# Varying a minibinder against a phenylacetic acid degradation protein

The target was a phenylacetic acid degradation protein from Anaerolineae, or possibly one domain of it.

Target sequence: MSDTQWPRYEVFKQDTPNKPHEAVGSVHAADAEMALLNARDVFGRRPKAVSMWVAPATAVFSLTAEEMAANPAWHAPAGPAAAPQPFHLFAKTSQRRSMTFVSHVGSVTAVSAVSAVQQAIGAGLAGEAEVFVWWAIPDAAITRSDPDAAASLFDPALDKTYRQQSHYGFVGPRRRKKT

Starting binder: SELERELEREYRRLLALLKKYGFDNEAFLYDVKSTYEAFLELLKRSKSERRKRKAVKVYSAIVEGWEIYMKAASQ

The two are predicted to dock like this:
Amino acid sequence: MSDTQWPRYEVFKQDTPNKPHEAVGSVHAADAEMALLNARDVFGRRPKAVSMWVAPATAVFSLTAEEMAANPAWHAPAGPAAAPQPFHLFAKTSQRRSMTFVSHVGSVTAVSAVSAVQQAIGAGLAGEAEVFVWWAIPDAAITRSDPDAAASLFDPALDKTYRQQSHYGFVGPRRRKKT
Amino acid sequence: SELERELEREYRRLLALLKKYGFDNEAFLYDVKSTYEAFLELLKRSKSERRKRKAVKVYSAIVEGWEIYMKAASQ
Repeated sequence: MSDTQWPRYEVFKQDTPNKPHEAVGSVHAADAEMALLNARDVFGRRPKAVSMWVAPATAVFSLTAEEMAANPAWHAPAGPAAAPQPFHLFAKTSQRRSMTFVSHVGSVTAVSAVSAVQQAIGAGLAGEAEVFVWWAIPDAAITRSDPDAAASLFDPALDKTYRQQSHYGFVGPRRRKKT
Repeated sequence: SELERELEREYRRLLALLKKYGFDNEAFLYDVKSTYEAFLELLKRSKSERRKRKAVKVYSAIVEGWEIYMKAASQ
């Protein structure tokens, strides 16, 4: 049976409490709880996580700079009005062509993912950096590792790593804005 | 400032369009106000005239996108 028959979940990993969650890849799983366990096994050990988020791929709104340039009407709302809800915004600000790359830049309350991206641009959530990809995900679609249960979730992979890893050293600089 | 006045003019134009096409419900009014306030705050905090001018151009494009949407939805 192909794993493409189960829902695909995007996985976000926080390596230290002072760093944002970053997209690290995806897993297939029957539900979000299984997706967290699979994500821990695939991504939670190198480097060791303090937190993981998963969200169904179908809940991810993605908008690239190329898509914005190709469709000037991308600014239009995607559909009828809905009640405002929290969205998490992620941005890629590096020109690297790797498939991983978006980092959490904040949250806004909006009626749609398109509106959330508009607000993120207006609020300068990515600072002065050029943004090559925006993701917006409703807060309600995100399943998070429980901090109170983190030891049991990550015990085989992270027990000694949690004790050693905090502030261990991701030493690469992030891509700075080009002029 | 001149750019803040331009931003406000675009926002007021959007509010008029929402009313004209019958899209001035509570959710959309919340949405357009929140977006306007985010851009206004950027204009107030930024020291870069280039960044401010770009922001106003982006905001004007957002207003145009709303107009396109409302016209299409109204047939």

All structures here were computed, and every effect on binding was judged from a model's scoring of the interface, not from measurement.

## Trial 1: Ala38Gln+Arg51Met

The binder's Ala38, in helix 2, rested against target Gly122 and Ala123. Its Arg51, in helix 3, formed a salt bridge with target Glu128 and a hydrogen bond to the Gly127 backbone.

The variant was predicted to bind far worse, and the model could not place it reliably. Glutamine may have crowded a tight spot, and methionine could make neither of arginine's polar bonds, but the two effects could not be separated.

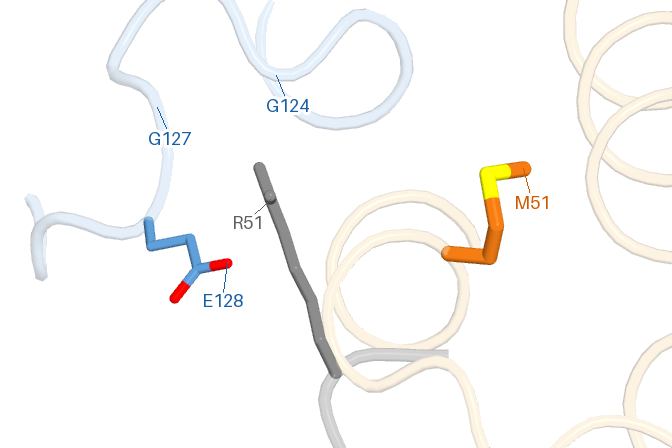
Arg51Met laid onto the earlier pose near Gly127 and Glu128, with the old side chain gray, the new one orange and target residues blue. Dashes in these pictures mark polar contacts in a single prediction; the discussion ignores those that don't recur across predictions.

## Trial 2: Ser34His+Ala38Val

In the starting binder, Ser34 only grazed target Gln119, while Ala38 lay against Gly122 and Ala123 one helical turn further on.

This pair was far inferior by the score and gave no dependable pose. Both replacements added bulk facing the target's helix, so either might have held the surfaces apart.

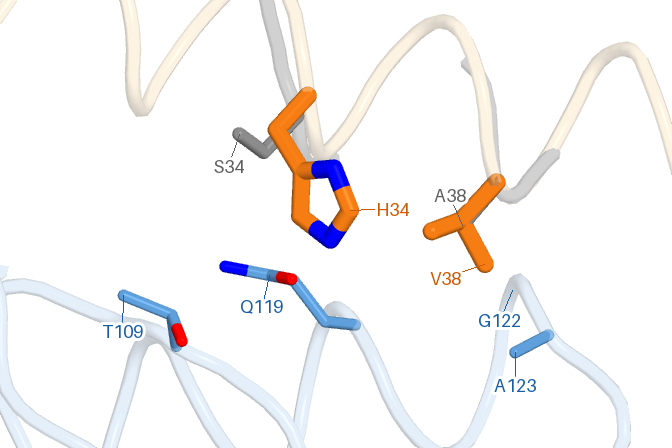
Ser34His+Ala38Val laid onto the earlier pose, beside target Gln119, Gly122 and Ala123.

## Trial 3: Phe39Gln

The ring of binder Phe39, in helix 2, covered target Ile121 and Gly122.

Glutamine here was predicted to be very damaging, leaving the binder's position uncertain. Glycine has no side chain and exposes a flat stretch of backbone, which a broad, nonpolar ring probably covered better than a flexible amide could.

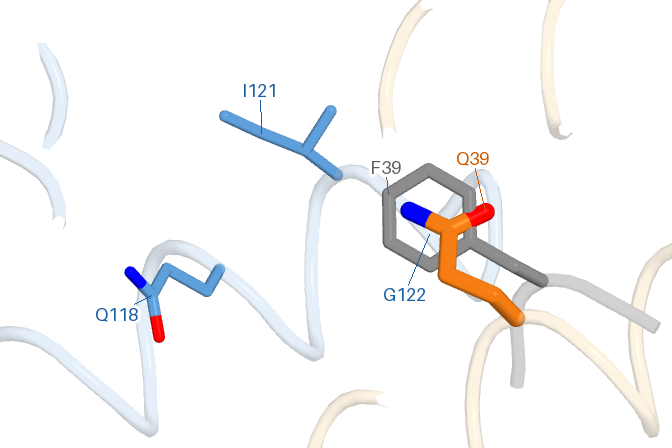
Phe39Gln with target Gln118, Ile121 and Gly122.

## Trial 4: Asp31Glu

Binder Asp31, in helix 2, leaned on target Val111 and hydrogen-bonded to Ser115.

The longer acid was predicted to bind worse. Glu31 still touched both residues but lacked the hydrogen bond. Elsewhere, binder Tyr30 gained contact with target Val111, and binder Phe28 lost target Ala81. Since the charge was unchanged, the extra methylene likely carried the carboxylate out of position.

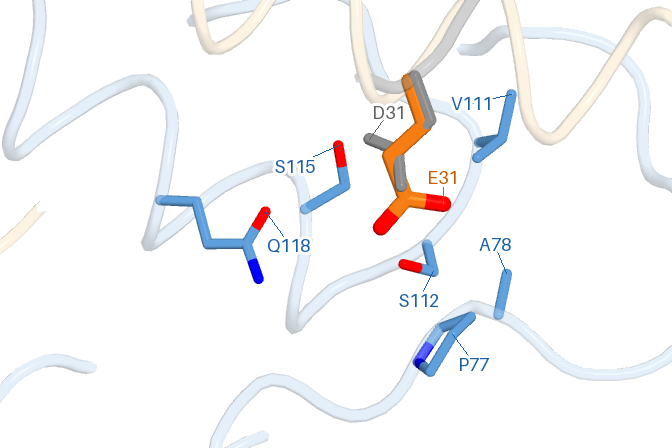
Asp31Glu near target Val111 and Ser115, with the old binder laid onto the new pose.

## Trial 5: Phe39Leu+Arg51Gln

This trial changed the binder's ring over target Ile121 and Gly122, together with the arginine that held Gly127 and Glu128.

By the score the result was far inferior, and no convincing complex emerged. Leucine kept the hydrophobicity without the flat face, and glutamine kept hydrogen-bonding groups without the charge. Either shortfall could have been responsible.

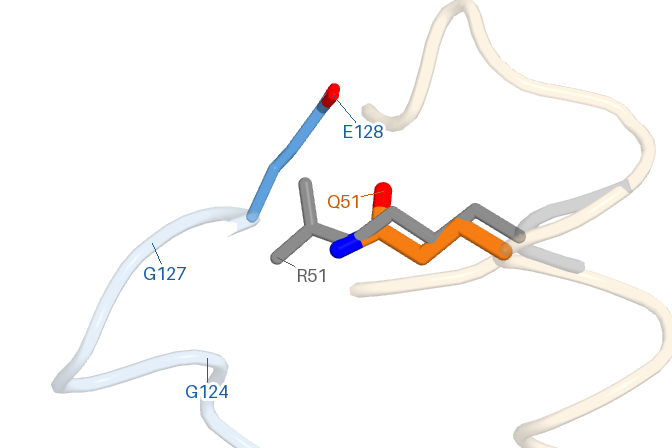
Arg51Gln laid onto the earlier pose, near target Gly127 and Glu128.

## Trial 6: Asp31Leu+Phe39Val

Binder Asp31 had met target Val111 and Ser115, and Phe39 had covered Ile121 and Gly122.

Making both aliphatic was predicted to be severely damaging, and the binder found no trustworthy placement. Leucine could not hydrogen-bond to the serine, and valine was probably too short to stand in for the ring, though neither was tested alone.

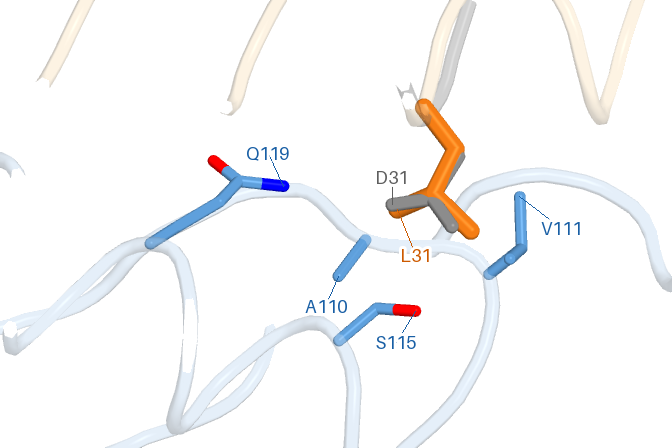
Asp31Leu laid onto the earlier pose, near target Val111 and Ser115.

## Trial 7: Phe28Asp

Binder Phe28, early in helix 2, lay on Pro80 and Ala81 in a target loop.

With aspartate, the design was predicted to bind worse. It adopted a different pose, in which Asp28 formed a salt bridge with target Arg46. A small charged group presumably suited the nonpolar loop poorly, and the new ion pair did not make up for it.

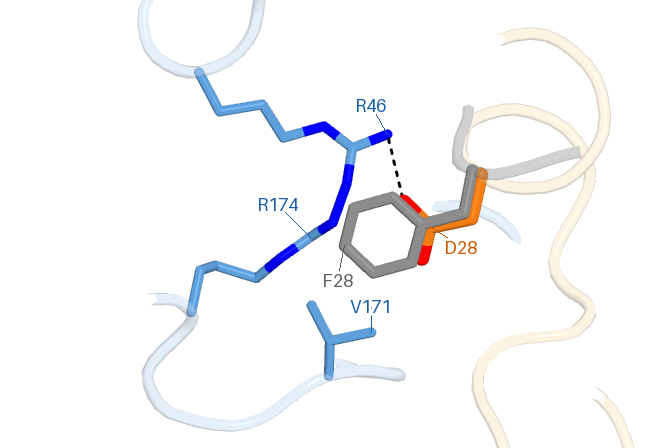
Phe28Asp with target Arg46, Val171 and Arg174, the old binder laid onto the new pose.

## Trial 8: Arg51Met

Here only binder Arg51 changed, the partner of target Glu128 and the Gly127 backbone.

The single replacement was far inferior by the score and left the pose unresolved. It was therefore enough to account for Trial 1, which said little about Ala38Gln. A long side chain without a polar tip apparently could not hold this loop.

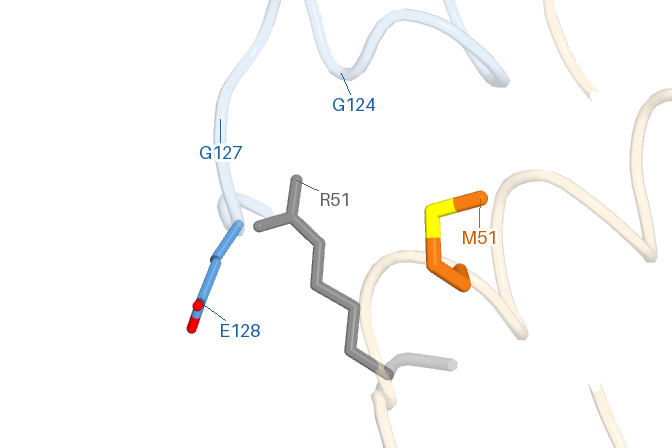
Arg51Met laid onto the earlier pose, with target Gly124, Gly127 and Glu128.

## Trial 9: Arg51Asn

The same binder arginine, with its salt bridge to target Glu128 and its bond to Gly127, became a short amide.

Binding was predicted to be worse, though less drastically than with methionine. Asn51 stayed against Glu128 but made neither polar bond. Its polarity may have suited the site better than methionine did, while lacking arginine's reach and charge.

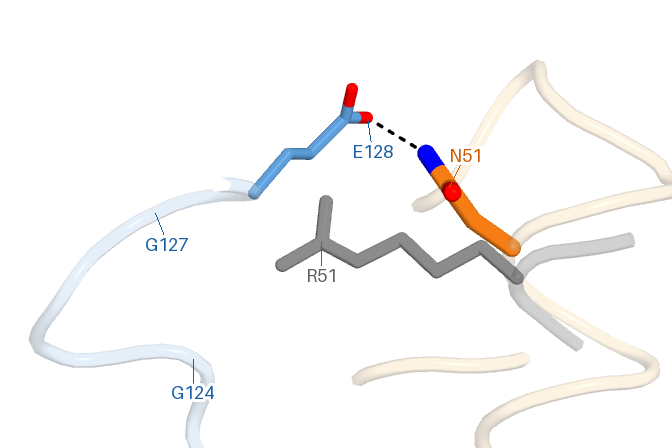
Arg51Asn beside target Gly127 and Glu128.

## Trial 10: Phe28Asn+Ser34Asn

The binder's Phe28 had sat on target Pro80 and Ala81, and its Ser34 had brushed Gln119.

The two asparagines were predicted to be highly damaging, and the model settled on no credible arrangement. Loss of the ring was a plausible cause, given Trial 7, but Asn34 may have contributed.

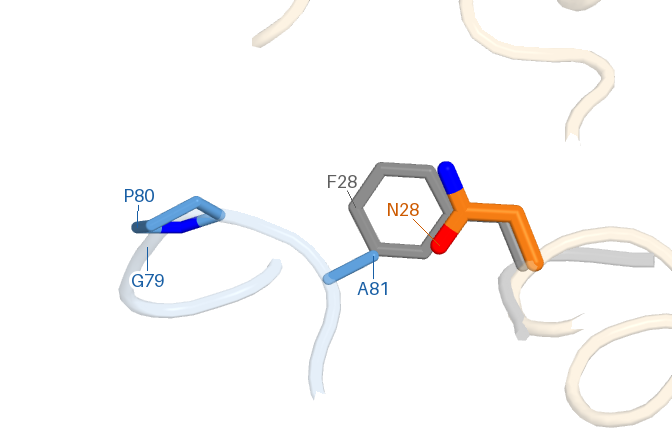
Phe28Asn laid onto the earlier pose, near target Gly79, Pro80 and Ala81.

## Trial 11: Ala27Met+Arg45Glu

In helix 2, binder Ala27 lightly touched target Ala81, Ala82 and Val111, while Arg45 hydrogen-bonded to the backbone of Ala123.

This variant was predicted to bind much worse and could not be docked with confidence. Glutamate could not donate a hydrogen bond to a backbone carbonyl, and methionine may have overfilled the space by the loop. The pairing left their shares unknown.

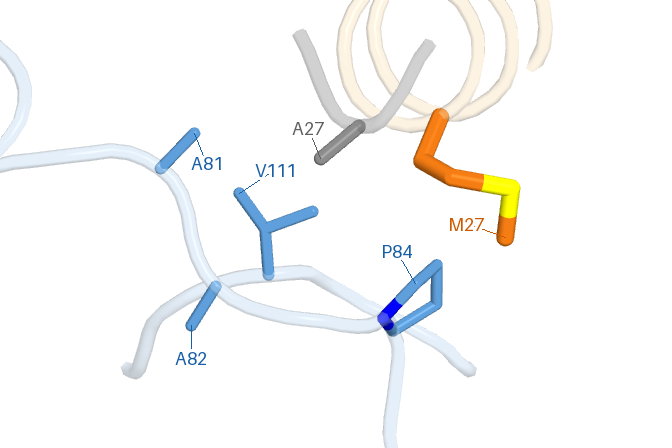
Ala27Met laid onto the earlier pose, among target Ala81, Ala82, Pro84 and Val111.

## Trial 12: Ala61Tyr

Binder Ala61, in helix 3, sat against target His75.

Tyrosine proved inferior by the score. It still touched His75 but added no partner, and binder Ile68 lost its contact with target Ala73. The larger ring may have nudged the helix away from this loop.

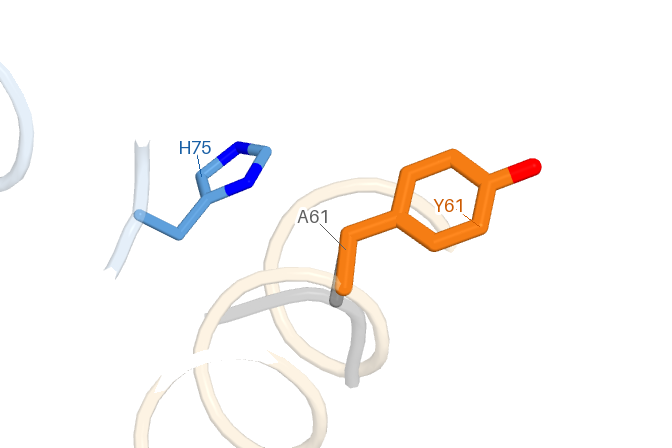
Ala61Tyr next to target His75.

## Trial 13: Ala38Gly+Leu42Ala

Binder Ala38 and Leu42, a turn apart, both pressed on target Gly122, with Ala38 also reaching Ala123.

Trimming both was predicted to be very damaging. Gly38 kept no consistent contact, Ala42 scarcely reached Gly122, and binder Arg51 lost its hydrogen bond to target Gly127. Thinner packing probably loosened this end of the interface, and glycine may also have destabilized the helix.

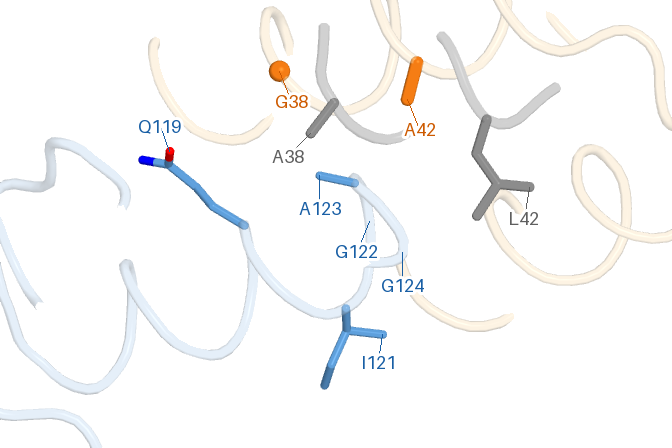
Ala38Gly+Leu42Ala facing target Ile121, Gly122 and Ala123.

## Trial 14: Phe28Tyr+Thr35Ile

Still in the starting binder, Phe28 lay on target Pro80 and Ala81, and Thr35, mid-helix 2, made only glancing contact with Ser115, Gln118 and Gln119.

The pair was predicted to bind far better and became the best design so far. Tyr28 kept Ala81, though not Pro80, and Ile35 settled against Gln118. Binder Ala38 also gained contact with target Gln119. Isoleucine likely filled space that threonine had left, while tyrosine preserved a ring at the loop, but neither could be credited alone.

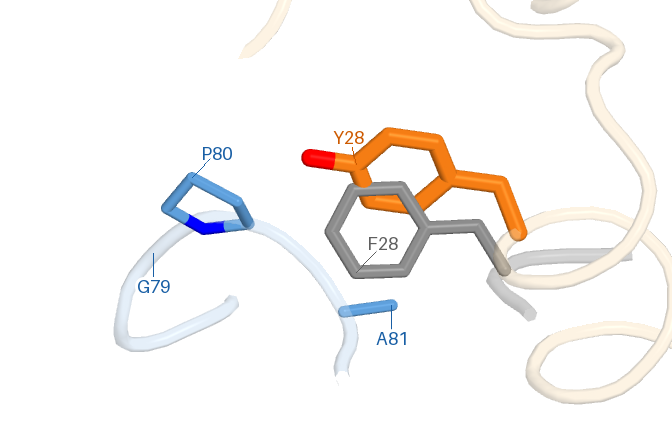
Phe28Tyr with target Gly79, Pro80 and Ala81.

## Trial 15: Ser34Asn+Tyr69Met

In the design carrying Tyr28 and Ile35, binder Ser34 hydrogen-bonded to target Gln119, and Tyr69, in helix 3, rested on Pro77.

These replacements were predicted to be tolerated, scoring about the same, and were not carried forward. Asn34 touched Gln119 without the hydrogen bond, and Met69 contacted Ala76 and Pro77. Binder Asp31 gained a hydrogen bond to the target's Val111 backbone and Ile35 reached Gln119, whereas binder Ala27, Ala38 and Leu42 lost target Ala81, Gln119 and Gly122, respectively. The gains and losses seemed to cancel.

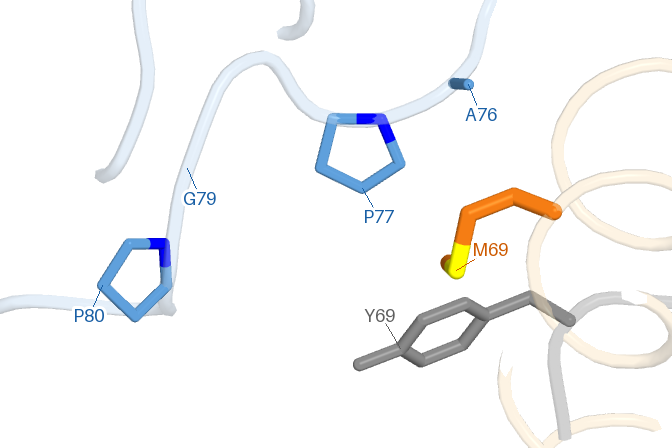
Tyr69Met beside target Ala76 and Pro77.

## Trial 16: Val32Ala

Val32, in helix 2 of the binder carrying Tyr28 and Ile35, had no lasting contact with the target.

Alanine was superior by the score and was kept. It made no steady contact either, so the interface offered no direct explanation. Alanine's greater helix propensity may have helped.

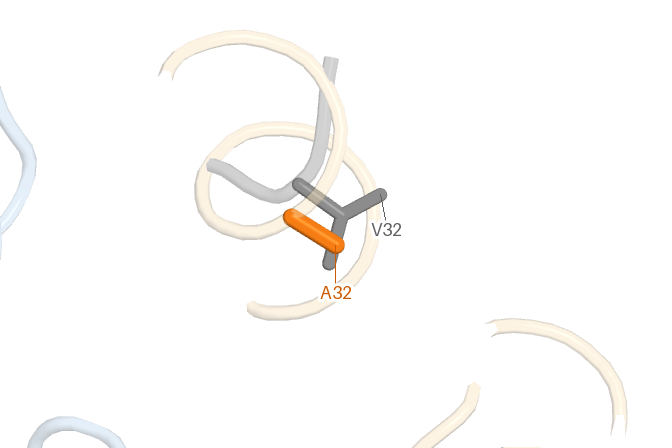
Val32Ala, with no target residue close enough to be drawn.

## The resulting design

The best design overall carried Phe28Tyr+Val32Ala+Thr35Ile and was predicted to bind far better than the start.

Final binder: SELERELEREYRRLLALLKKYGFDNEAYLYDAKSIYEAFLELLKRSKSERRKRKAVKVYSAIVEGWEIYMKAASQ

In its confidently modelled complex, binder Tyr28 lay on target Pro77 and hydrogen-bonded to the backbones of Ala78 and Gly79. Binder Arg51 still bonded to target Gly127 and touched Glu128, but the salt bridge to Glu128 now came from binder Arg50.

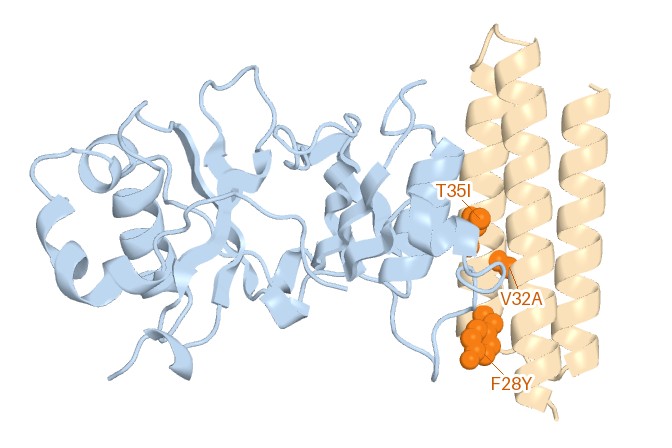
The final complex, with the target pale blue, the binder pale orange and the side chains that differ from the start as orange spheres.

## What the predictions favored

Along the target's helix, the predictions favored binder Asp31 for its hydrogen bond to Ser115 and the ring of Phe39 over Ile121 and Gly122. Paired replacements also pointed, less firmly, to a nonpolar Ile35 against Gln118, a small Ala38 and the bulk of Leu42.

At the target's loops, they favored an aromatic ring at binder position 28, a small residue at 61 facing His75, and Arg51 reaching Gly127 and Glu128. Binder positions 34 and 69 appeared more flexible, and alanine was preferred to valine at 32, away from direct contact.

The changes to avoid, by these predictions, were swapping the rings at binder positions 28 and 39 for smaller polar groups, lengthening Asp31, neutralizing Arg51, putting a bulky ring at 61, and trimming 38 and 42 together.